# Fitting a minibinder to a mixed surface on an ABM domain

How does a small helical protein grip a surface where charges, histidine rings, greasy side chains and exposed backbone all sit close together? That is the problem posed by this site on an ABM domain-containing protein from Actinomycetes. The site spans helices and strands, and covering its polar groups means replacing the hydrogen bonds they make with water.

The target: MPTPQPTPPTKTQPAPPPEASSGSSVFRVLLRMQIHSGMEQEFEQTWFQVGQAVTDHPANLGQWLARSQEEEGVYYIVSDWADEQRFREFEHSQGHLAHRTRLHPFRSGGTMTTMQVVYAMTGTGTDPR

The starting minibinder, 63 residues long: MESYDQIAFRFMDLLKENGIFEKNRKKFYKSLAEFEEKMYKKGKLSAEALEKFLKKLFEKLKK

Structure prediction before any mutation:
Amino acid sequence: MPTPQPTPPTKTQPAPPPEASSGSSVFRVLLRMQIHSGMEQEFEQTWFQVGQAVTDHPANLGQWLARSQEEEGVYYIVSDWADEQRFREFEHSQGHLAHRTRLHPFRSGGTMTTMQVVYAMTGTGTDPR
Amino acid sequence: MESYDQIAFRFMDLLKENGIFEKNRKKFYKSLAEFEEKMYKKGKLSAEALEKFLKKLFEKLKK
């Protein structure tokens, strides 16, 4: 009885995405920054020093600085906000001014993209850190 | 609507496209920082004010 087995069931449509969080969405800012060669360590230290003005803002939900593994001298900053309007107002504030003026000399270029977070999924990892 | 930082990056790109960014890099950042401090102290710093300033600065540097 060596008939070929029917092909396995084809993969069905993916499961629907999870439902959006009730009552809130995160406004996310993504900055991509090219840093002058040889200034990376000083940039990282300066960003950490001035970044508290951002995280002290009551609408800021957090931010991260990450170094690209694919592009030399490229960094990404993710900054999450409770709403877009308060981010836009922050752009003209003393805290943002201090951030920009301290970081200007390190940058050779950059882009900013804004987005609304549609879904957030909490990881189940238990790695102690 | 274009944000404050998007405007600043756009003008840096314009300088690069015109081949004048590296030779004017220090002057660009110095002029920008002076503008920002002055306008902040007057309570007039905004994306609109930044764009007007950078348009004038770009034309000056392009000469």

All structures and outcomes here come from a prediction model rather than measurement, so real binding may differ. Each trial mutates the current lead, the best design so far, and is compared with it.

## Trial 1: F9N, F21G, E36V

Together, F9N, F21G and E36V make a poorer predicted binder. In the starting design, Phe9 lies along the target strand at Gly109 to Thr111, Phe21 touches target Ser108, and Glu36 forms a salt bridge with target Arg100. Without the two rings and the charge, the binder cannot be placed reliably, though no single mutation can be blamed.

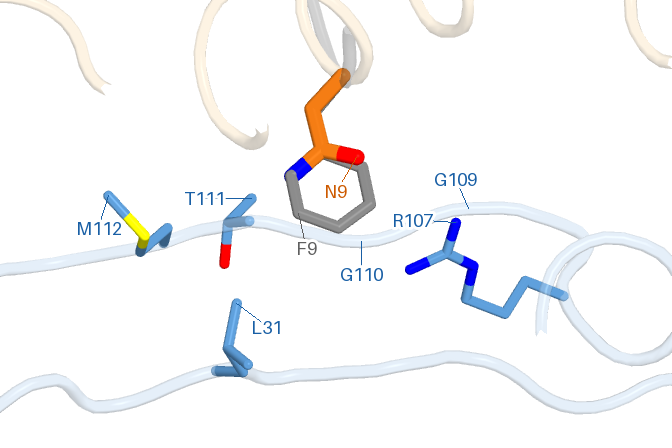
F9N laid onto the earlier pose, with the old side chain gray, the new one orange, and target residues including Leu31 and Gly109 blue. In every panel, a dashed line is a polar contact in that particular model; the discussion ignores those that don't recur across predictions.

## Trial 2: D5L

D5L comes out ahead in the prediction. Asp5, in the binder's first helix, hydrogen-bonds to target His96 but holds its negative charge close to target Glu91. Leucine instead rests against target Leu31 and Arg100, probably replacing repulsion with useful nonpolar contact. This variant becomes the current lead.

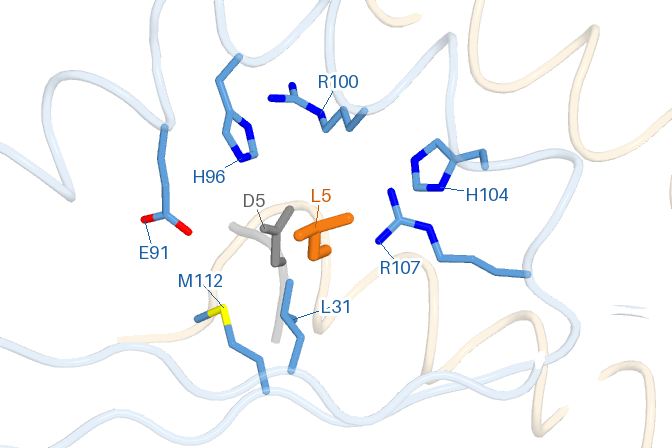
D5L among target residues including Leu31, Glu91, His96 and Arg100.

## Trial 3: Y40F

Y40F is predicted to destabilize the complex. From the binder's second helix, Tyr40 covers target Ser93, Gln94 and Leu97 and hydrogen-bonds to the Gln94 backbone. Phenylalanine lacks only the hydroxyl, yet the pose becomes uncertain, suggesting that this group helps seat the helix.

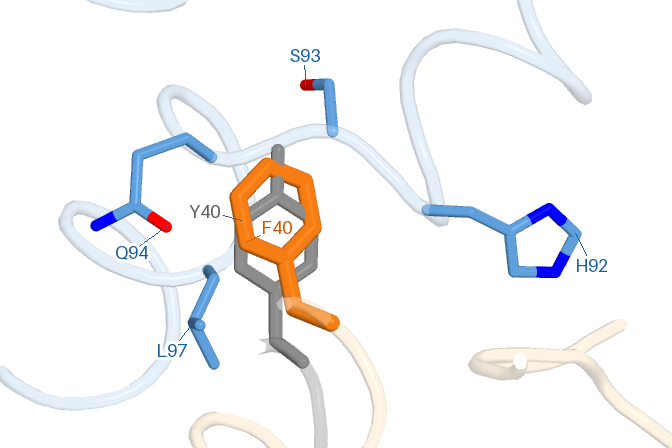
Y40F beside target His92, Ser93, Gln94 and Leu97.

## Trial 4: Y4H, A8F, D13E

Combining Y4H, A8F and D13E gives a far better predicted binder. All three lie in the binder's first helix. Tyr4 leans on target Glu91, His92 and Arg100, whereas His4 hydrogen-bonds to the latter two and, through its backbone, to Glu91. Binder Ala8 hardly reaches target His104, but Phe8 presses against both His104 and Arg107.

Neither residue at binder position 13 makes a lasting contact, so positions 4 and 8 are the likelier contributors, although this trial cannot separate them. All three mutations pass into the current lead.

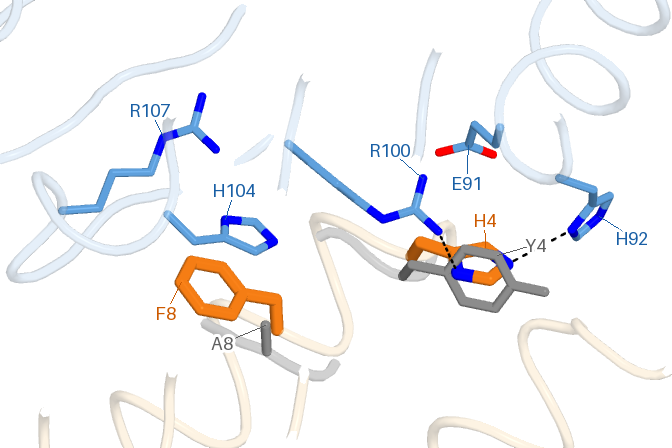
Y4H and A8F with target Glu91, His92, Arg100, His104 and Arg107.

## Trial 5: M1P, H4Y, F8I

With M1P, H4Y and F8I, the design falls far behind in the prediction. Binder Tyr4 lacks the histidine's hydrogen bonds, and Ile8 only grazes target Arg100 and His104. The binder's first residue has little contact either way, so the other two mutations are the likelier causes.

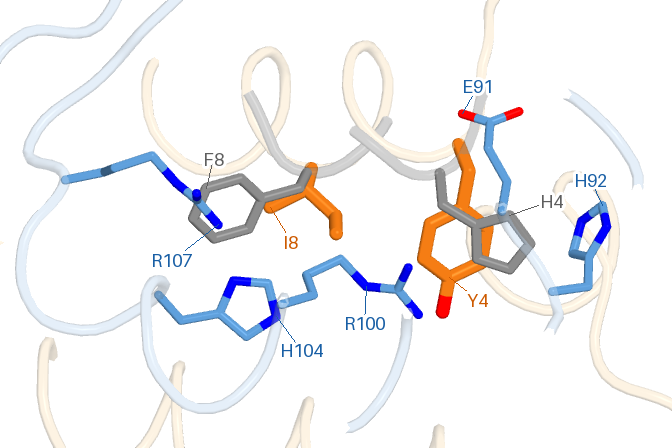
H4Y and F8I with target Glu91, His92, Arg100, His104 and Arg107.

## Trial 6: F8E

F8E alone yields a much poorer predicted binder. The glutamate looks well matched, hydrogen-bonding to target His104 and forming a salt bridge with Arg107. Those links apparently cannot repay the lost ring packing and the cost of stripping water from a charge.

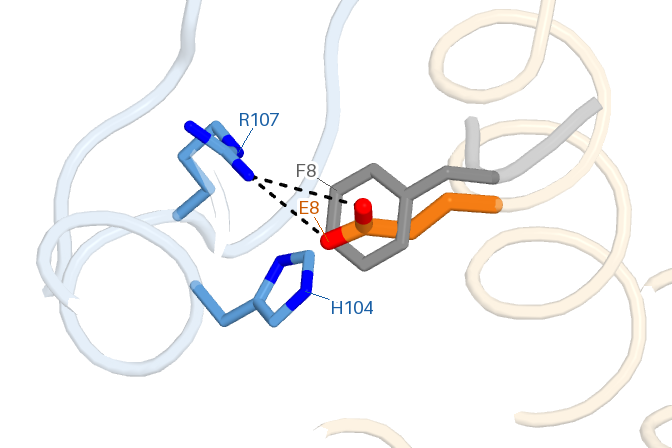
F8E beside target His104 and Arg107.

## Trial 7: H4Y, F8L, Y40F

H4Y, F8L and Y40F are predicted to destabilize the complex greatly. The hydrogen bonds of binder His4 disappear, Leu8 scarcely reaches target His104 and Arg107, and Phe40 loses the contact with target Ser93. Each loss may contribute.

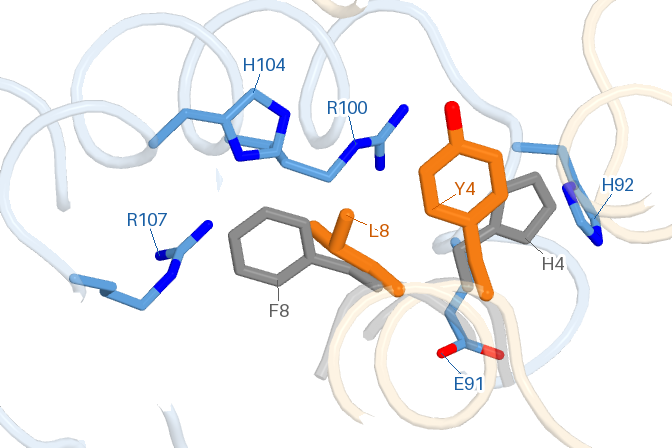
H4Y and F8L with target Glu91, His92, Arg100, His104 and Arg107.

## Trial 8: Q6W

The prediction puts Q6W far behind the current lead. Gln6, in the binder's first helix, rests on target Met112 and hydrogen-bonds to its backbone. Tryptophan loses that bond and, despite its size, only brushes Met112. A slender polar side chain seems to suit this stretch of strand.

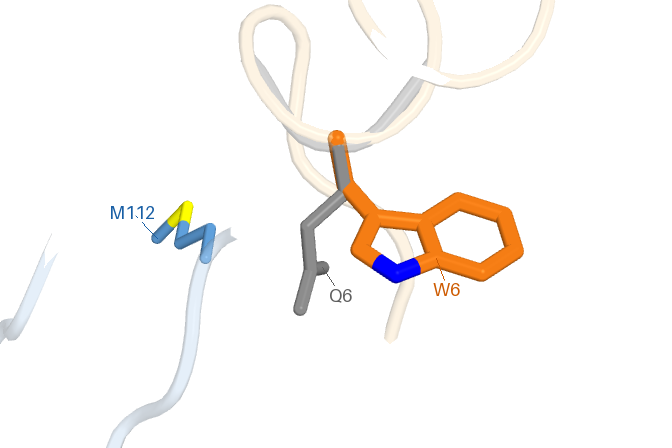
Q6W beside target Met112.

## Trial 9: Y29L

Y29L is a poorer predicted binder. Tyr29, in the binder's second helix, lies against target His104 and Pro105 while hydrogen-bonding to target His36 and the Arg107 backbone. Leucine keeps the packing but makes neither bond, which probably explains the drop.

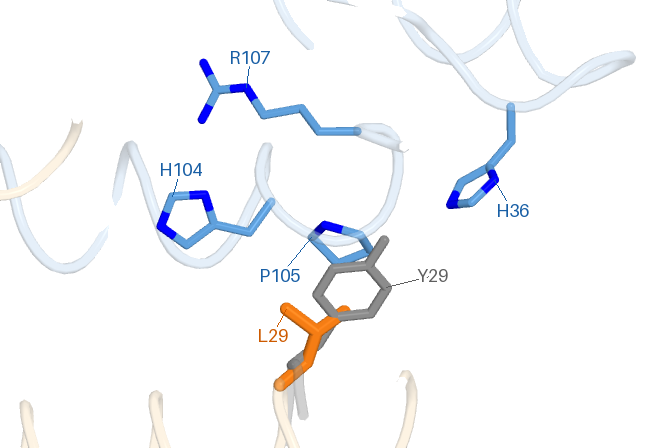
Y29L with target His36, His104, Pro105 and Arg107.

## Trial 10: H4Y, M12A, K26E

The variant carrying H4Y, M12A and K26E comes out far behind in the prediction, with no dependable pose. Besides replacing His4, it trims binder Met12, which lies across target Arg107, Ser108 and Gly109. Binder Lys26 has no stable contact to lose, but the three effects cannot be separated.

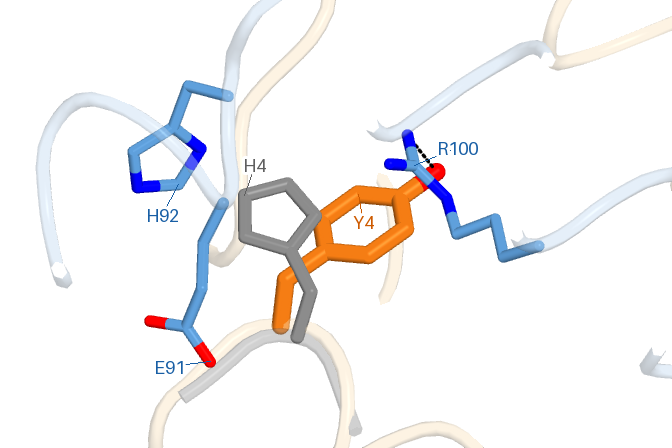
H4Y with target Glu91, His92 and Arg100.

## Trial 11: F9D, R25L, L45Q

F9D, R25L and L45Q produce a far poorer predicted binder, whose position is unresolved. In the current lead, Phe9 covers the target's glycine pair, Arg25 hydrogen-bonds to target His36, and Leu45 touches target His92. Putting a charge where a ring lay against backbone is plausibly costly, though the other mutations may matter too.

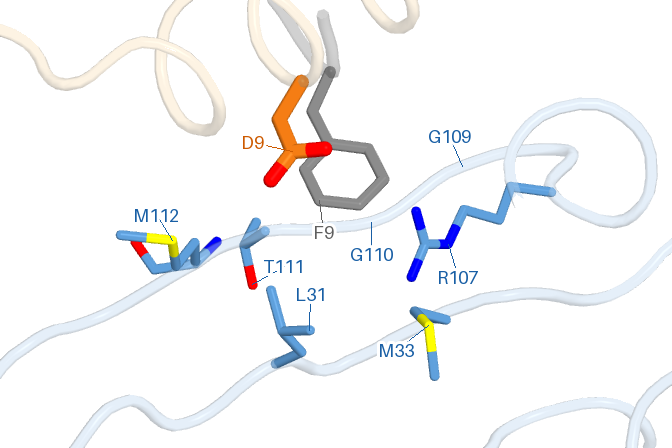
F9D laid onto the earlier pose, near target Leu31, Met33 and Gly109 to Met112.

## Trial 12: F8D

F8D is predicted to destabilize the complex severely. Aspartate keeps contact with target His104 and forms a salt bridge with target Arg100, while binder His4 loses its hold on that arginine. As with glutamate, a new charge pair seems a poor exchange for the ring.

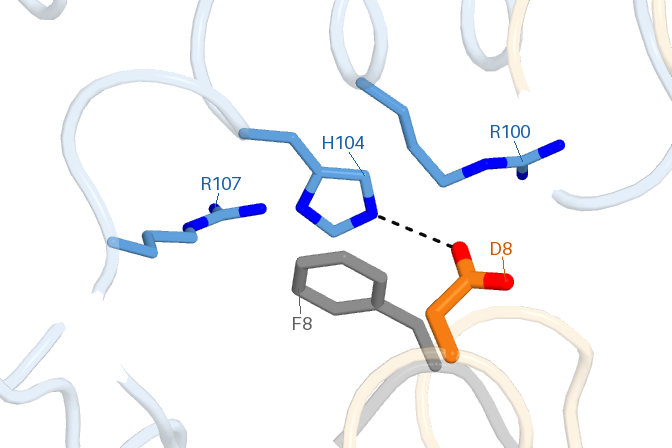
F8D with target Arg100, His104 and Arg107.

## Trial 13: F8L

On its own, F8L lands far behind in the prediction. Leucine is nonpolar like phenylalanine, but it only skims target His104 and no longer meets Arg107. Greasiness is evidently insufficient: the flat faces of histidine and arginine probably favor a broad aromatic partner.

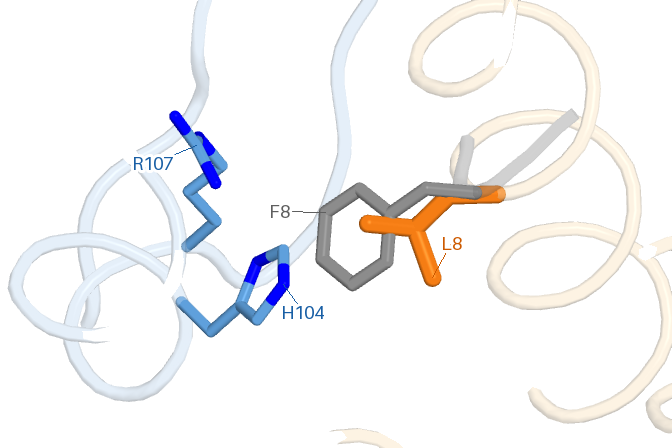
F8L beside target His104 and Arg107.

## Trial 14: L32P

L32P makes a much poorer predicted binder, with no reliable placement. Binder Leu32 has only a glancing contact with target His104, too little to explain the result. More likely, proline disrupts the binder's second helix, since it cannot donate a backbone hydrogen bond.

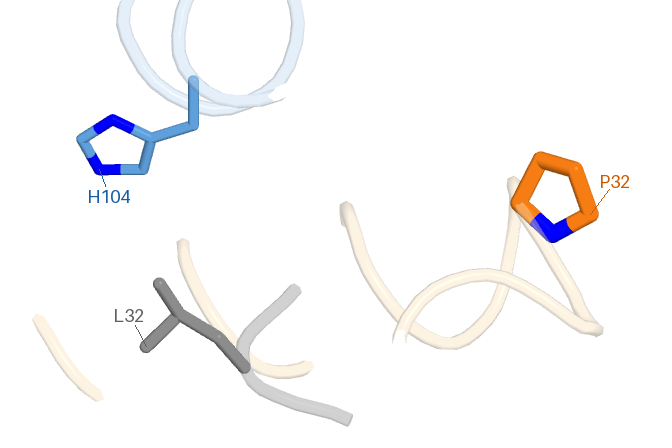
L32P laid onto the earlier pose, beside target His104.

## Trial 15: K16H

K16H leaves predicted binding about level. At this position in the binder's first helix, both lysine and histidine hydrogen-bond to the backbone of target Ser108, so lysine's charge appears dispensable. The current lead keeps Lys16.

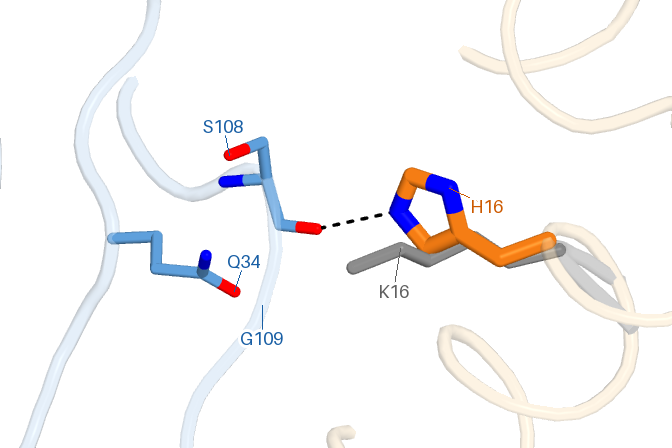
K16H with target Gln34, Ser108 and Gly109.

## Trial 16: L5D, R25F, E37Q

A large destabilization is predicted for L5D, R25F and E37Q. In the current lead, Leu5 nestles among target Leu31, His96 and Met112, which aspartate hardly engages. Binder Phe25 still touches target His36 but loses arginine's hydrogen bond, while Gln37 gains contact with target Leu97. The result agrees with trial 2 without isolating position 5.

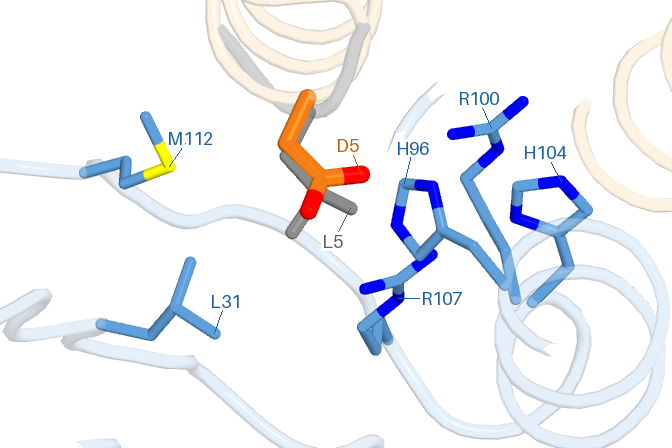
L5D among target residues including Leu31, His96 and Met112.

## Trial 17: H4Y

H4Y by itself is a far poorer predicted binder. Tyrosine retains hydrogen bonds to target Glu91 and Arg100 but loses the one to His92. Nearby, binder Leu5 slips off target Leu31, and binder Phe8 off target Arg107. The smaller histidine may both bond more fully and let its neighbors settle.

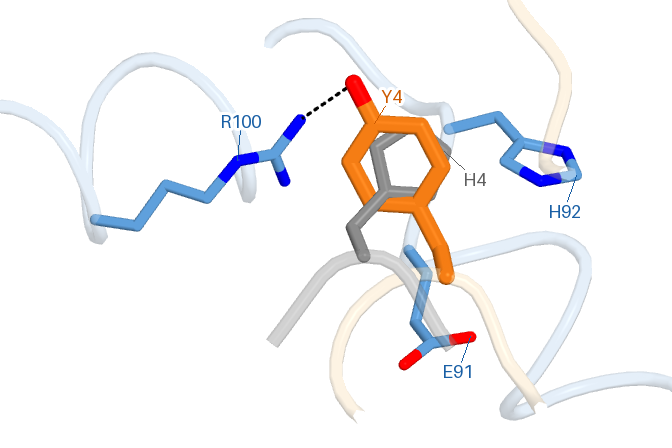
H4Y beside target Glu91, His92 and Arg100.

## Trial 18: F9E, K16N, Y40H

F9E, K16N and Y40H leave the design far behind in the prediction, without a trustworthy pose. They alter binder residues that touch the target's glycine pair, Ser108 backbone and Gln94 region, respectively. Every variant that replaces Phe9 loses its pose, but each carries other mutations too.

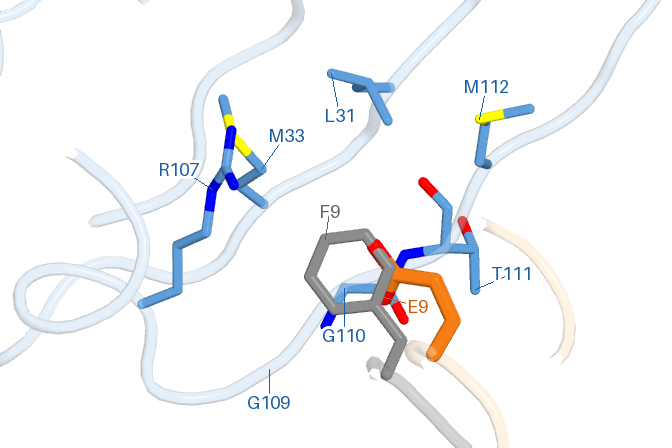
F9E laid onto the earlier pose, near target Leu31, Met33 and Gly109 to Met112.

## Trial 19: H4Q, Y29S, E37L

H4Q, Y29S and E37L are predicted to destabilize the complex strongly, and the binder's placement is uncertain. Binder His4 and Tyr29 each combine ring packing with hydrogen bonds, whereas Glu37 sits at the fringe of the interface. Losing the two rings is the likeliest explanation.

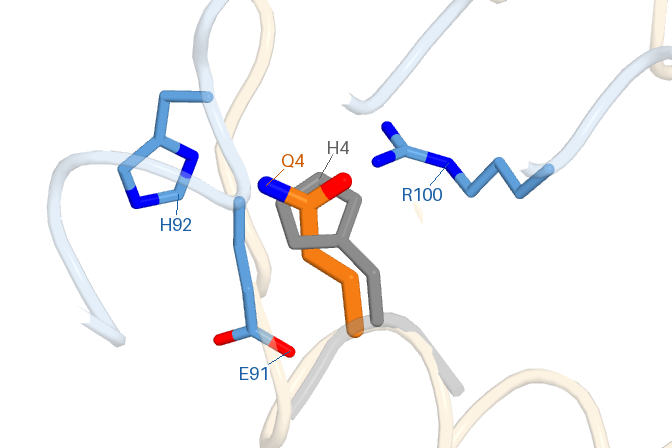
H4Q laid onto the earlier pose, with target Glu91, His92 and Arg100.

## The best design

The best design comes from trial 4 and carries Y4H, D5L, A8F and D13E. It is a far better predicted binder than the start, with a confidently modelled interface.

Its sequence: MESHLQIFFRFMELLKENGIFEKNRKKFYKSLAEFEEKMYKKGKLSAEALEKFLKKLFEKLKK

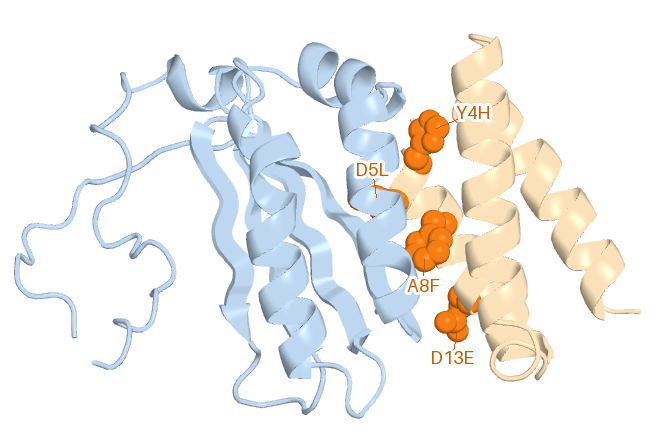
The whole final complex, target pale blue and binder pale orange, with side chains that differ from the start as orange spheres.

## What this target wants

The predictions favor a binder whose first helix matches each patch closely. That means histidine at position 4 to bond with target His92 and Arg100, leucine at 5 against target Leu31 and Met112, glutamine at 6 for the Met112 backbone, and phenylalanine at 8 against target His104 and Arg107. Binder Phe9 and Met12 cover the target strand around Gly109, though their support comes only from combined mutations. Binder position 16 accepts lysine or histidine.

On the binder's second helix, the predictions favor tyrosines at 29 and 40, each offering a ring for packing and a hydroxyl for hydrogen bonding. They disfavor aspartate at 5, acidic or aliphatic side chains at 8, bulkier rings at 4 and 6, and proline at 32. On this surface, an added salt bridge is not predicted to make up for a well-placed ring.